Reshaping a minibinder for a bacterial thioesterase

Target, a PaaI family thioesterase: VSAEKCQLTLTVKDVHKQPYGLVHGGLNGVLIETACSLGANENVPENTFAVGIDLQVNHLRSVHDGSLTVIATPDHSGKTLQVWEAKIYNADHQLTSVGRCTLTNK

Starting binder, 77 residues: HRRSFSMTLQELFDLFVDLFVEYDSGRLDPREVLERLEEYVSIDQGILEAFAENLRSSDSASSFVAAFNEFRRELSR

Here is the predicted structure of the unmutated complex.
Amino acid sequence: VSAEKCQLTLTVKDVHKQPYGLVHGGLNGVLIETACSLGANENVPENTFAVGIDLQVNHLRSVHDGSLTVIATPDHSGKTLQVWEAKIYNADHQLTSVGRCTLTNK
Amino acid sequence: HRRSFSMTLQELFDLFVDLFVEYDSGRLDPREVLERLEEYVSIDQGILEAFAENLRSSDSASSFVAAFNEFRRELSR
């Protein structure tokens, strides 16, 4: 994790799945917001926090098994607001979700 | 501390994702989420209480992300 990039990996487990073996739909949102938040929090002074205030996610491809890689990069790092975007890839390097998170520095 | 599994950022992230999915699916209540966290990290009780209260106020995904960032900072000390 750095101020210019946050990369996280998740191994899909049974606990992550809805009935019928599909990955829980809310998982993509948590992955994207968490990765964006981690990167954003590297861009703030020690006693300040970046907190997410808007999240947009597009689910592009279903996921059943394997690993997911979340990559977040900044679009804007201001004094009050930050905007980050994130992409999730499966083990075959196919894009499964995209998202954008707006954060406020507090 | 060191004997309670030295957690990397990735391991903390995996724990929070697991807990979020179980909570959002109705398999855990807020108390059970906190009990699971206490097995792996030693965290200020005030922070834990704030997390529990935020979960009850409804926006669970944001609550988990906020808690994750707070816990990450505590583990960095």

The site centres on a largely hydrophobic helical surface of the target, including Leu27, Val30, Leu31, Thr34 and Leu38, flanked by strand residues Leu8 and Leu10 and by polar His16, His24 and Glu33. The binder meets it with helices 1 and 4. All structures and outcomes here come from computed predictions, not from measurements.

Each variant is compared with the working design, the best so far. Residues belong to the binder unless marked as the target's.

Problem. Asn69, in helix 4, hydrogen-bonds to target Ser37. Is Asn69Met worth making?

Solution. Probably, yes: a gain in binding is predicted, and Met69 is kept. It packs against target Ser37, Leu38 and Asn41, suggesting that a long, flexible, nonpolar side chain is worth more here than the hydrogen bond.

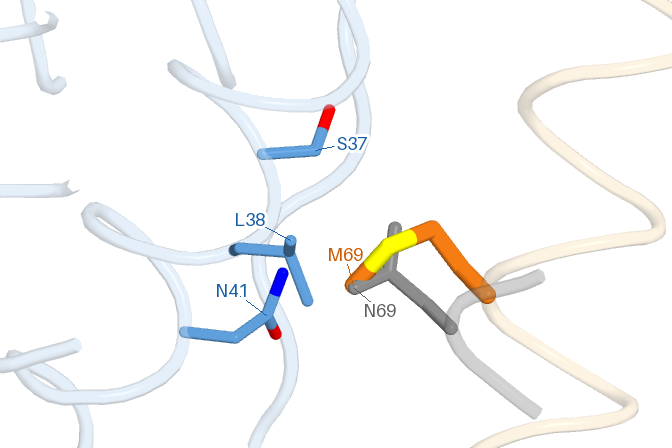
Asn69Met beside target Ser37, Leu38 and Asn41, with the old side chain gray, the new one orange and target residues blue. Each close-up shows one of several predicted models, with close polar atoms joined by dashes; the text goes by what most predictions agree on, which may be fewer bonds.

Problem. Assume Val17Tyr + Phe20Tyr + Ser25Asp is introduced in helix 1. Val17 touches target Leu10 and Leu27, Phe20 touches target Gly26 and Val30, and Ser25 grazes target Gln18 and His24. Is binding predicted to drop?

Solution. Yes, it is predicted to drop, and no reliable pose emerges. A large ring may not fit at 17, though that replacement is not tested alone.

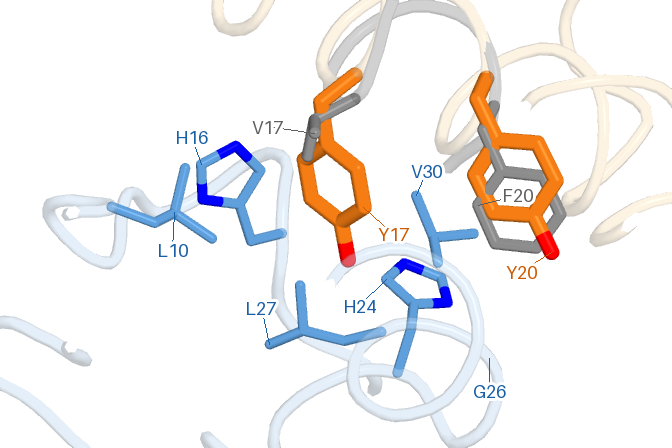
Val17Tyr and Phe20Tyr near target Leu10, Gly26, Leu27 and Val30.

Problem. Phe13, in helix 1, rests on target Leu8, Leu31 and Thr34, Phe20 on target Gly26 and Val30, and Pro30, in helix 2, has no steady contact. Should we worry about Phe13His + Phe20Tyr + Pro30Val?

Solution. No, it should enhance binding, according to the prediction, and all three are kept. His13 loses target Leu31, Tyr20 keeps the same partners, and position 30 stays off the interface. These contacts do not explain the gain.

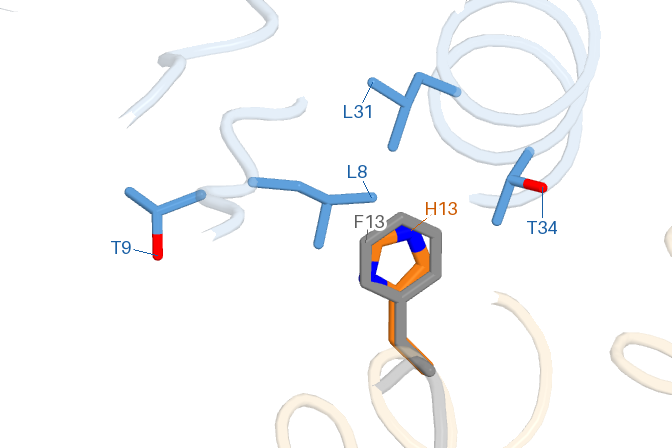
Phe13His beside target Leu8, Leu31 and Thr34.

Problem. Gln10 hydrogen-bonds to the backbone of target Thr9, His13 touches target Leu8 and Thr34, and Leu37 lies off the interface. Would Gln10Asn + His13Phe + Leu37Val improve on the working design?

Solution. No, a setback is predicted. Asn10 keeps the hydrogen bond and Phe13 regains target Leu31, so the cause may lie elsewhere, perhaps in Val37 weakening the binder's own packing.

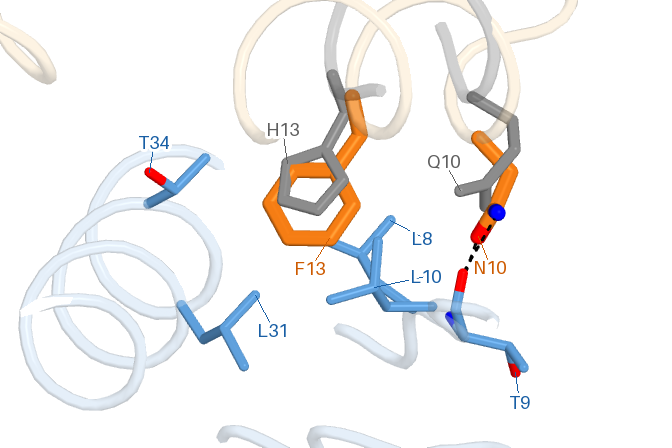
His13Phe and Gln10Asn near target Leu8, Thr9, Leu31 and Thr34.

Problem. His13 lies on target Leu8 and Thr34, and Asp18 hydrogen-bonds to target His16. Is His13Tyr + Asp18Gln worthwhile?

Solution. Not for binding; no real change is expected, so the working design stands. Tyr13 adds packing and a backbone hydrogen bond at target Leu31, while Gln18 trades its hydrogen bond for contact with target Val15. The effects may cancel.

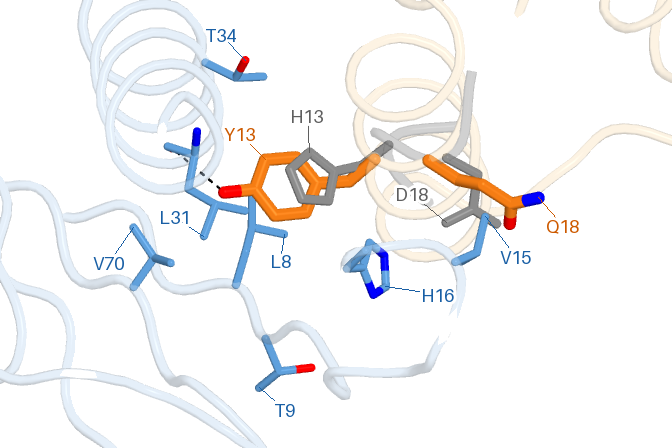
His13Tyr and Asp18Gln near target Leu8, Val15, His16 and Leu31.

Problem. Suppose we make Asp14Glu + Ala52Arg + Val65Ile. Asp14 grazes target Thr9 and Leu10, Ala52 in helix 3 has no steady contact, and Val65 in helix 4 touches target Val30 and Glu33. Does predicted binding fall?

Solution. Yes, steeply. Ile65 loses target Val30 and Phe68 loses target Thr34, while helix 4 picks up target Phe49, Val51 and Gly52. The extra bulk at 65 may shift the helix, but the other replacements could contribute.

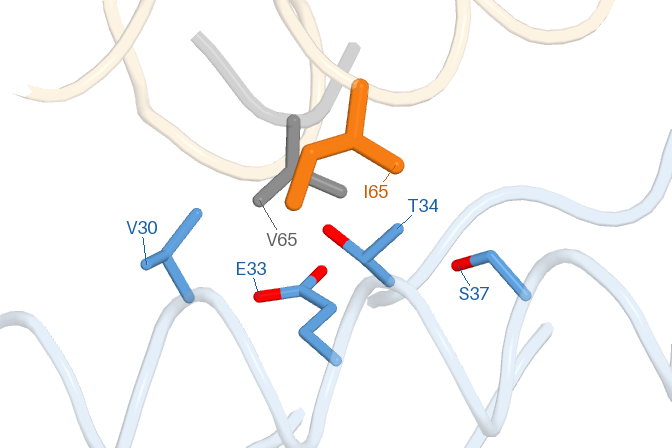
Val65Ile beside target Val30, Glu33 and Thr34.

Problem. Asp14 brushes target Thr9 and Leu10, loop residue Arg27 brushes target Val15, and Phe68 packs against target Thr34 and Leu38. Might Asp14Ile + Arg27Tyr + Phe68Tyr wreck binding?

Solution. Yes, binding is predicted to worsen greatly, with no dependable pose. Burying a hydroxyl at 68 is one possible cost among the three changes.

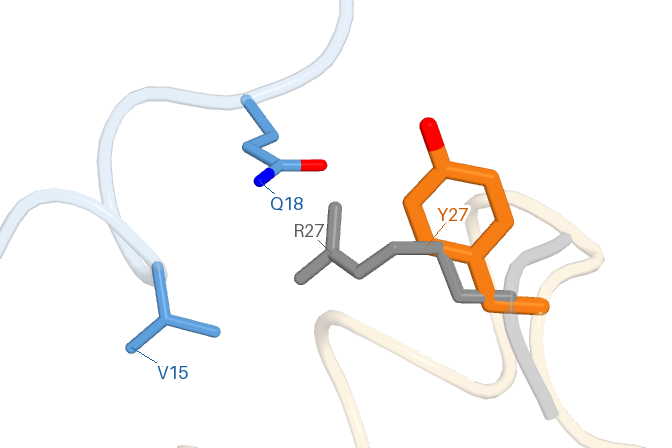
Arg27Tyr near target Val15 and Gln18, with the variant laid onto the earlier pose.

Problem. Gln10 bonds to the backbone of target Thr9, Phe16 has no steady contact, and Ala61 in helix 4 grazes target Val30. Would switching to Gln10Asn + Phe16Ile + Ala61Ser help?

Solution. Yes, an improvement is predicted, and all three carry forward. Asn10 keeps its bond and adds target Leu8, Ile16 reaches target Thr34, and Ser61 settles on target Val30. His13 also gains a backbone hydrogen bond to target Leu31. The helices may seat more closely, but no single replacement can claim the credit.

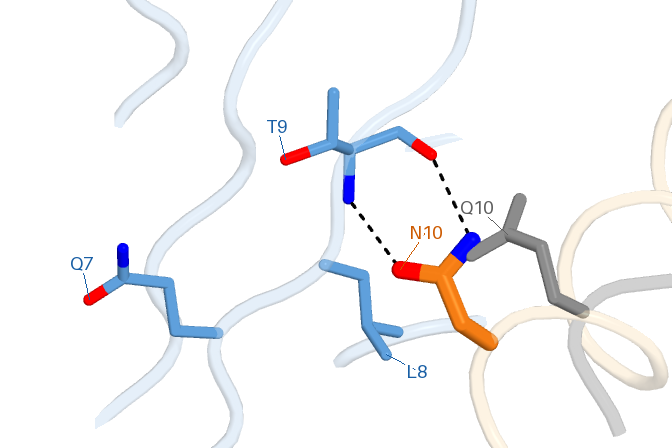
Gln10Asn beside target Gln7, Leu8 and Thr9.

Problem. Val21 touches target His16 and His24, Glu22 touches target Val15, and Ser25 skims target His24. Does Val21Ile + Glu22Gln + Ser25Asp pay off?

Solution. Not for binding, which is expected to stay level; the variant is set aside. Ile21 exchanges target His16 for target Leu27 and Val30, apparently an even trade, while Gln22 and Asp25 change little.

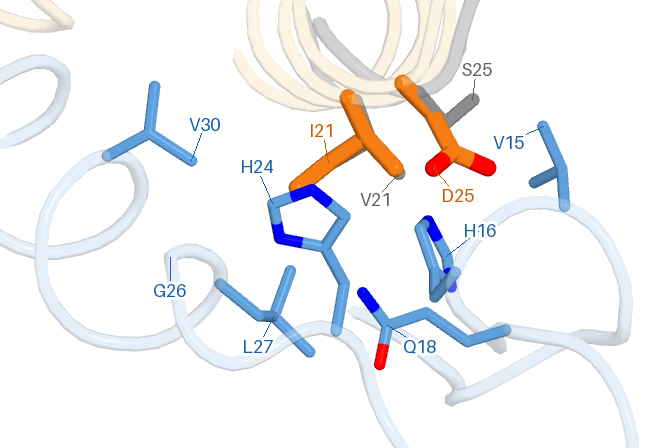
Val21Ile and Ser25Asp near target His16, His24, Leu27 and Val30.

Problem. Assume Val17Gln + Val21Asn + Arg27Thr. Val17 now sits on target Leu10, Val30 and Leu31, Val21 on target His16 and His24, and Arg27 bonds to the backbone of target Val15 and Lys17. Is a drop in binding predicted?

Solution. Yes, a large one, and the binder finds no convincing pose. Polar amides probably suit these packed positions poorly, and threonine is likely too short to replace arginine's bonds.

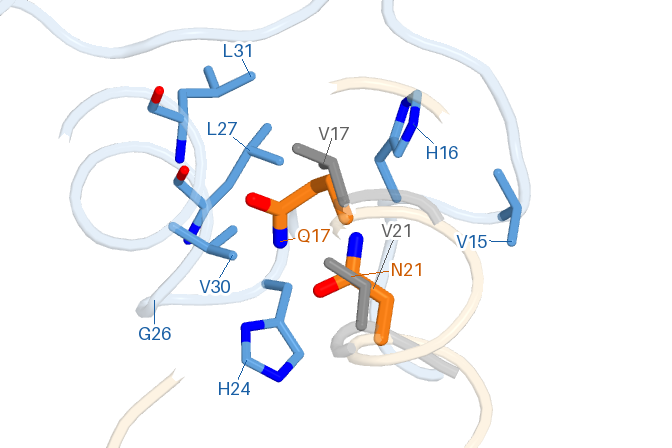
Val17Gln and Val21Asn near target His16, His24, Val30 and Leu31, with the variant laid onto the earlier pose.

Problem. Leu9 in helix 1 touches target Val1, and Ser62 in helix 4 hydrogen-bonds to target Glu33 through both side chain and backbone. Is Leu9Asn + Ser62Trp cause for concern?

Solution. Yes, much weaker binding is predicted. Asn9 still meets target Val1, but Trp62 keeps only the backbone bond. Losing the hydroxyl and making position 9 polar could both matter.

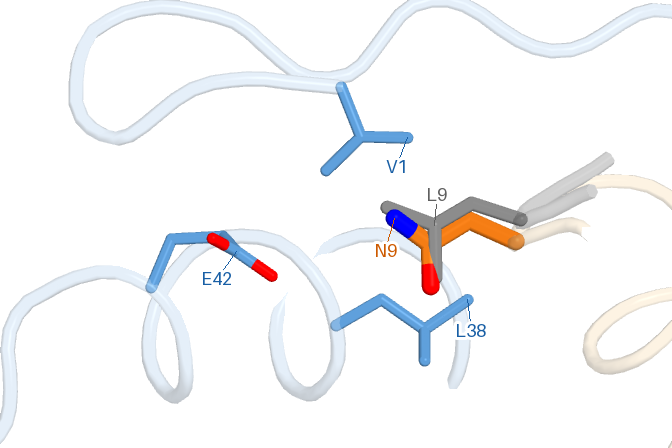
Leu9Asn near target Val1, Leu38 and Glu42.

Problem. Val17 covers target Leu10, Val30 and Leu31, Ser61 touches target Val30, and Ser62 bonds to target Glu33. Would Val17Asn + Ser61Arg + Ser62Ala be a step up?

Solution. No, a major setback is predicted, without a trustworthy pose. Again a polar group faces hydrophobic partners at 17, although crowding by Arg61 or the missing hydroxyl at 62 may share the blame.

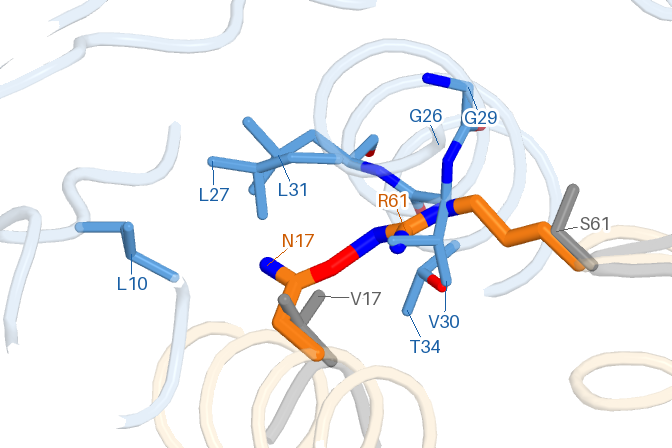
Val17Asn and Ser61Arg near target Leu10, Val30 and Leu31, with the variant laid onto the earlier pose.

Problem. His13 now touches target Leu8, Leu31, Thr34, Ala35 and Leu38, and bonds to the backbone of target Leu31. Val21 meets target His16 and His24, and Glu70 meets target Phe49. Is His13Phe + Val21Ile + Glu70Arg worth trying?

Solution. Probably not; binding is predicted to fall. Phe13 keeps the packing without the bond, and Arg70 still meets target Phe49. Both Ile21 and Asp24 lose target His24, which may be the more telling change.

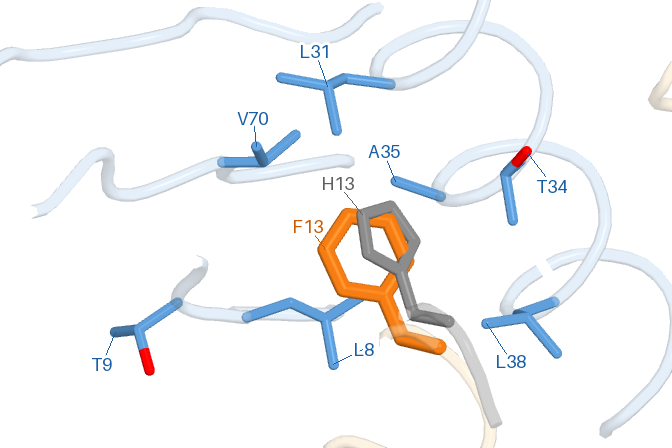
His13Phe among target Leu8, Leu31, Thr34, Ala35 and Leu38.

Problem. Suppose His13Met + Val21Leu + Ser61Met is introduced, with His13 in that same pocket, Val21 against the two target histidines and Ser61 on target Val30. Does predicted binding decline?

Solution. Yes, it declines. Met13 gains target Leu10 but loses the backbone bond along with target Ala35 and Leu38, while Met61 adds target Gly29 and Leu55. Positions 21 and 24 again lose target His24, so the new packing may not repay the losses.

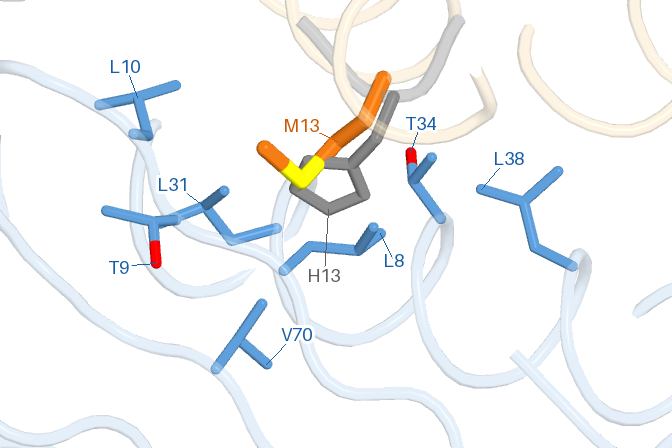
His13Met among target Leu8, Leu10, Leu31 and Thr34.

Problem. Ser25 skims target His24, and Met69 lies on target Ser37 and Leu38. Should Ser25Thr + Met69Ile worry us?

Solution. Yes, binding is predicted to suffer badly. Thr25 only grazes target Val15. Ile69 leaves target Ser37 for target Asn41 and Phe49, and His13 loses its backbone bond. A branched side chain at 69 may tilt the binder.

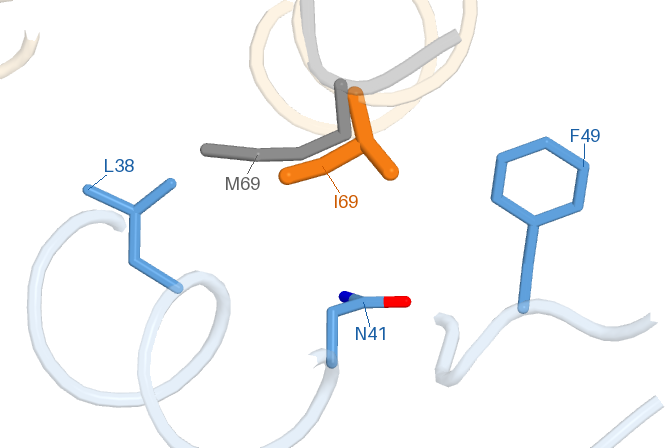
Met69Ile near target Leu38, Asn41 and Phe49, with the old binder laid onto the new pose.

Problem. Ile16 packs against target Thr34, and Glu70 against target Phe49. Would Ile16Glu + Glu70Ala beat the working design?

Solution. No, a large loss of binding is predicted. Glu16 hydrogen-bonds to target Thr34 and touches target Val30, but burying its charge probably costs more than that returns. Ala70 also loses target Phe49.

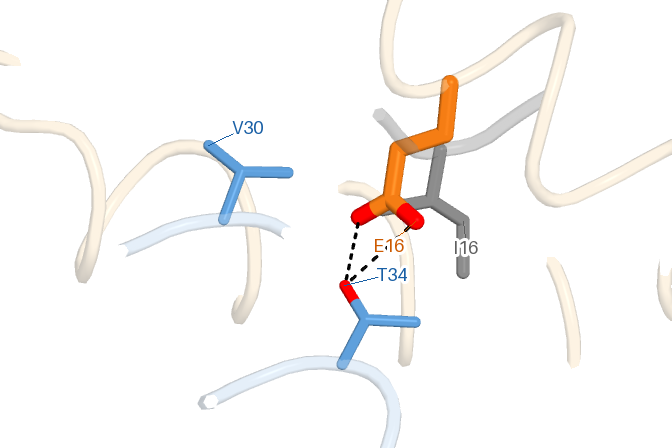
Ile16Glu beside target Val30 and Thr34.

Problem. His13 occupies its pocket, bonded to the backbone of target Leu31, and Ser25 hardly reaches target His24. Is His13Phe + Ser25Asp worth making?

Solution. Probably, yes: stronger binding is predicted, and both are kept. Phe13 gives up the bond but extends its packing to target Val70, and Asp25 hydrogen-bonds to target His24. Each has appeared in variants that brought no gain, so their value seems to depend on the surrounding residues.

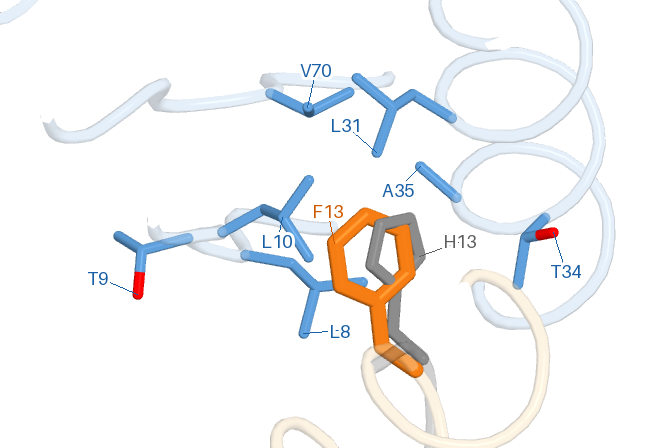
His13Phe among target Leu8, Leu31, Thr34, Ala35 and Val70.

Problem. Assume Phe13Leu + Val21His + Glu70Gln. Phe13 fills the pocket, Val21 touches target Val15, His16 and His24, and Glu70 touches target Phe49. Is binding expected to drop?

Solution. Yes, sharply, and the predicted pose becomes uncertain. Leucine may underfill the pocket, and histidine may crowd position 21.

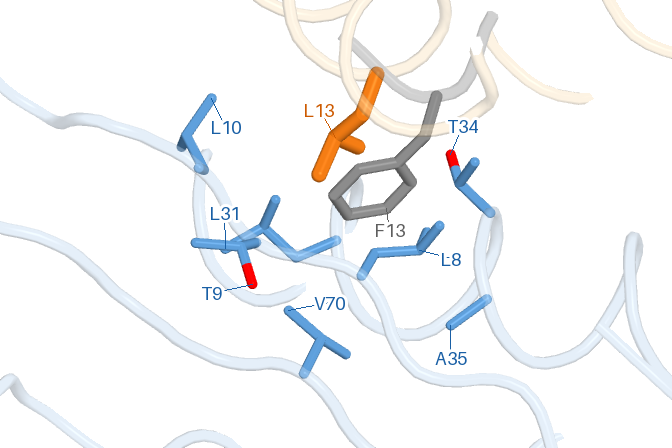
Phe13Leu among target Leu8, Leu31, Thr34 and Val70.

Problem. Val65 rests against target Glu33. Could Val65Ile hurt binding?

Solution. Yes, binding is predicted to worsen. Ile65 adds target Thr34, but Ser61 leaves target Val30 and bonds to target Glu33. One extra carbon seems enough to nudge helix 4 out of its preferred seat.

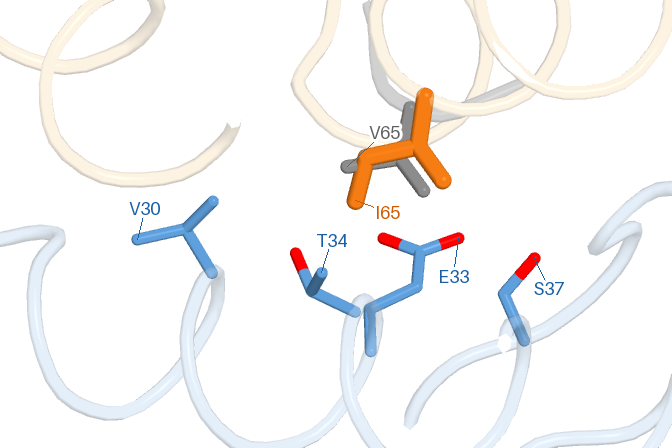
Val65Ile beside target Val30, Glu33, Thr34 and Ser37.

The best design overall carries Gln10Asn + Phe16Ile + Phe20Tyr + Ser25Asp + Pro30Val + Ala61Ser + Asn69Met, with phenylalanine restored at 13. It has a confidently modelled interface and is predicted to bind far better than the start.

Final binder: HRRSFSMTLNELFDLIVDLYVEYDDGRLDVREVLERLEEYVSIDQGILEAFAENLRSSDSSSSFVAAFMEFRRELSR

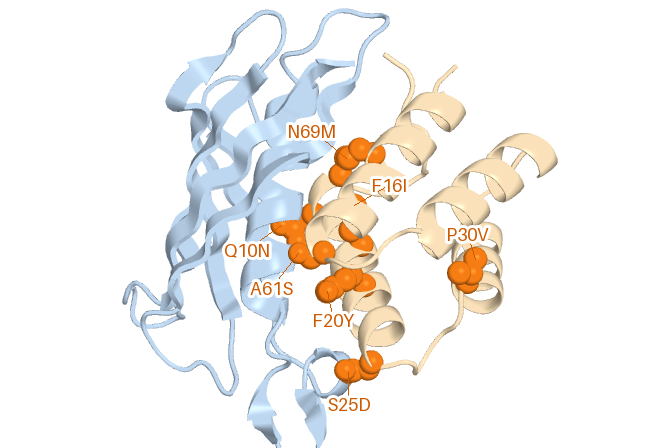
The final complex, with the target pale blue, the binder pale orange and side chains that differ from the start as orange spheres.

The predictions favor a helix 1 with a ring at 13, in the pocket around target Leu8, Leu31 and Thr34, and compact nonpolar residues at 16, 17 and 21. Around this core, Asn10 and Arg27 bond to the target's backbone, Asp18 to target His16, and Asp24 and Asp25 to target His24.

On helix 4, they favor flexible methionine at 69 over asparagine, and valine at 65 over isoleucine, the two preferences shown by single replacements. Small serines at 61 and 62 suit target Val30 and Glu33, and Glu70 reaches target Phe49. Judging from combined replacements, the things to avoid are buried charge at 16, polar or bulky groups at 17, branching at 69, and changes that loosen the hold on target His24.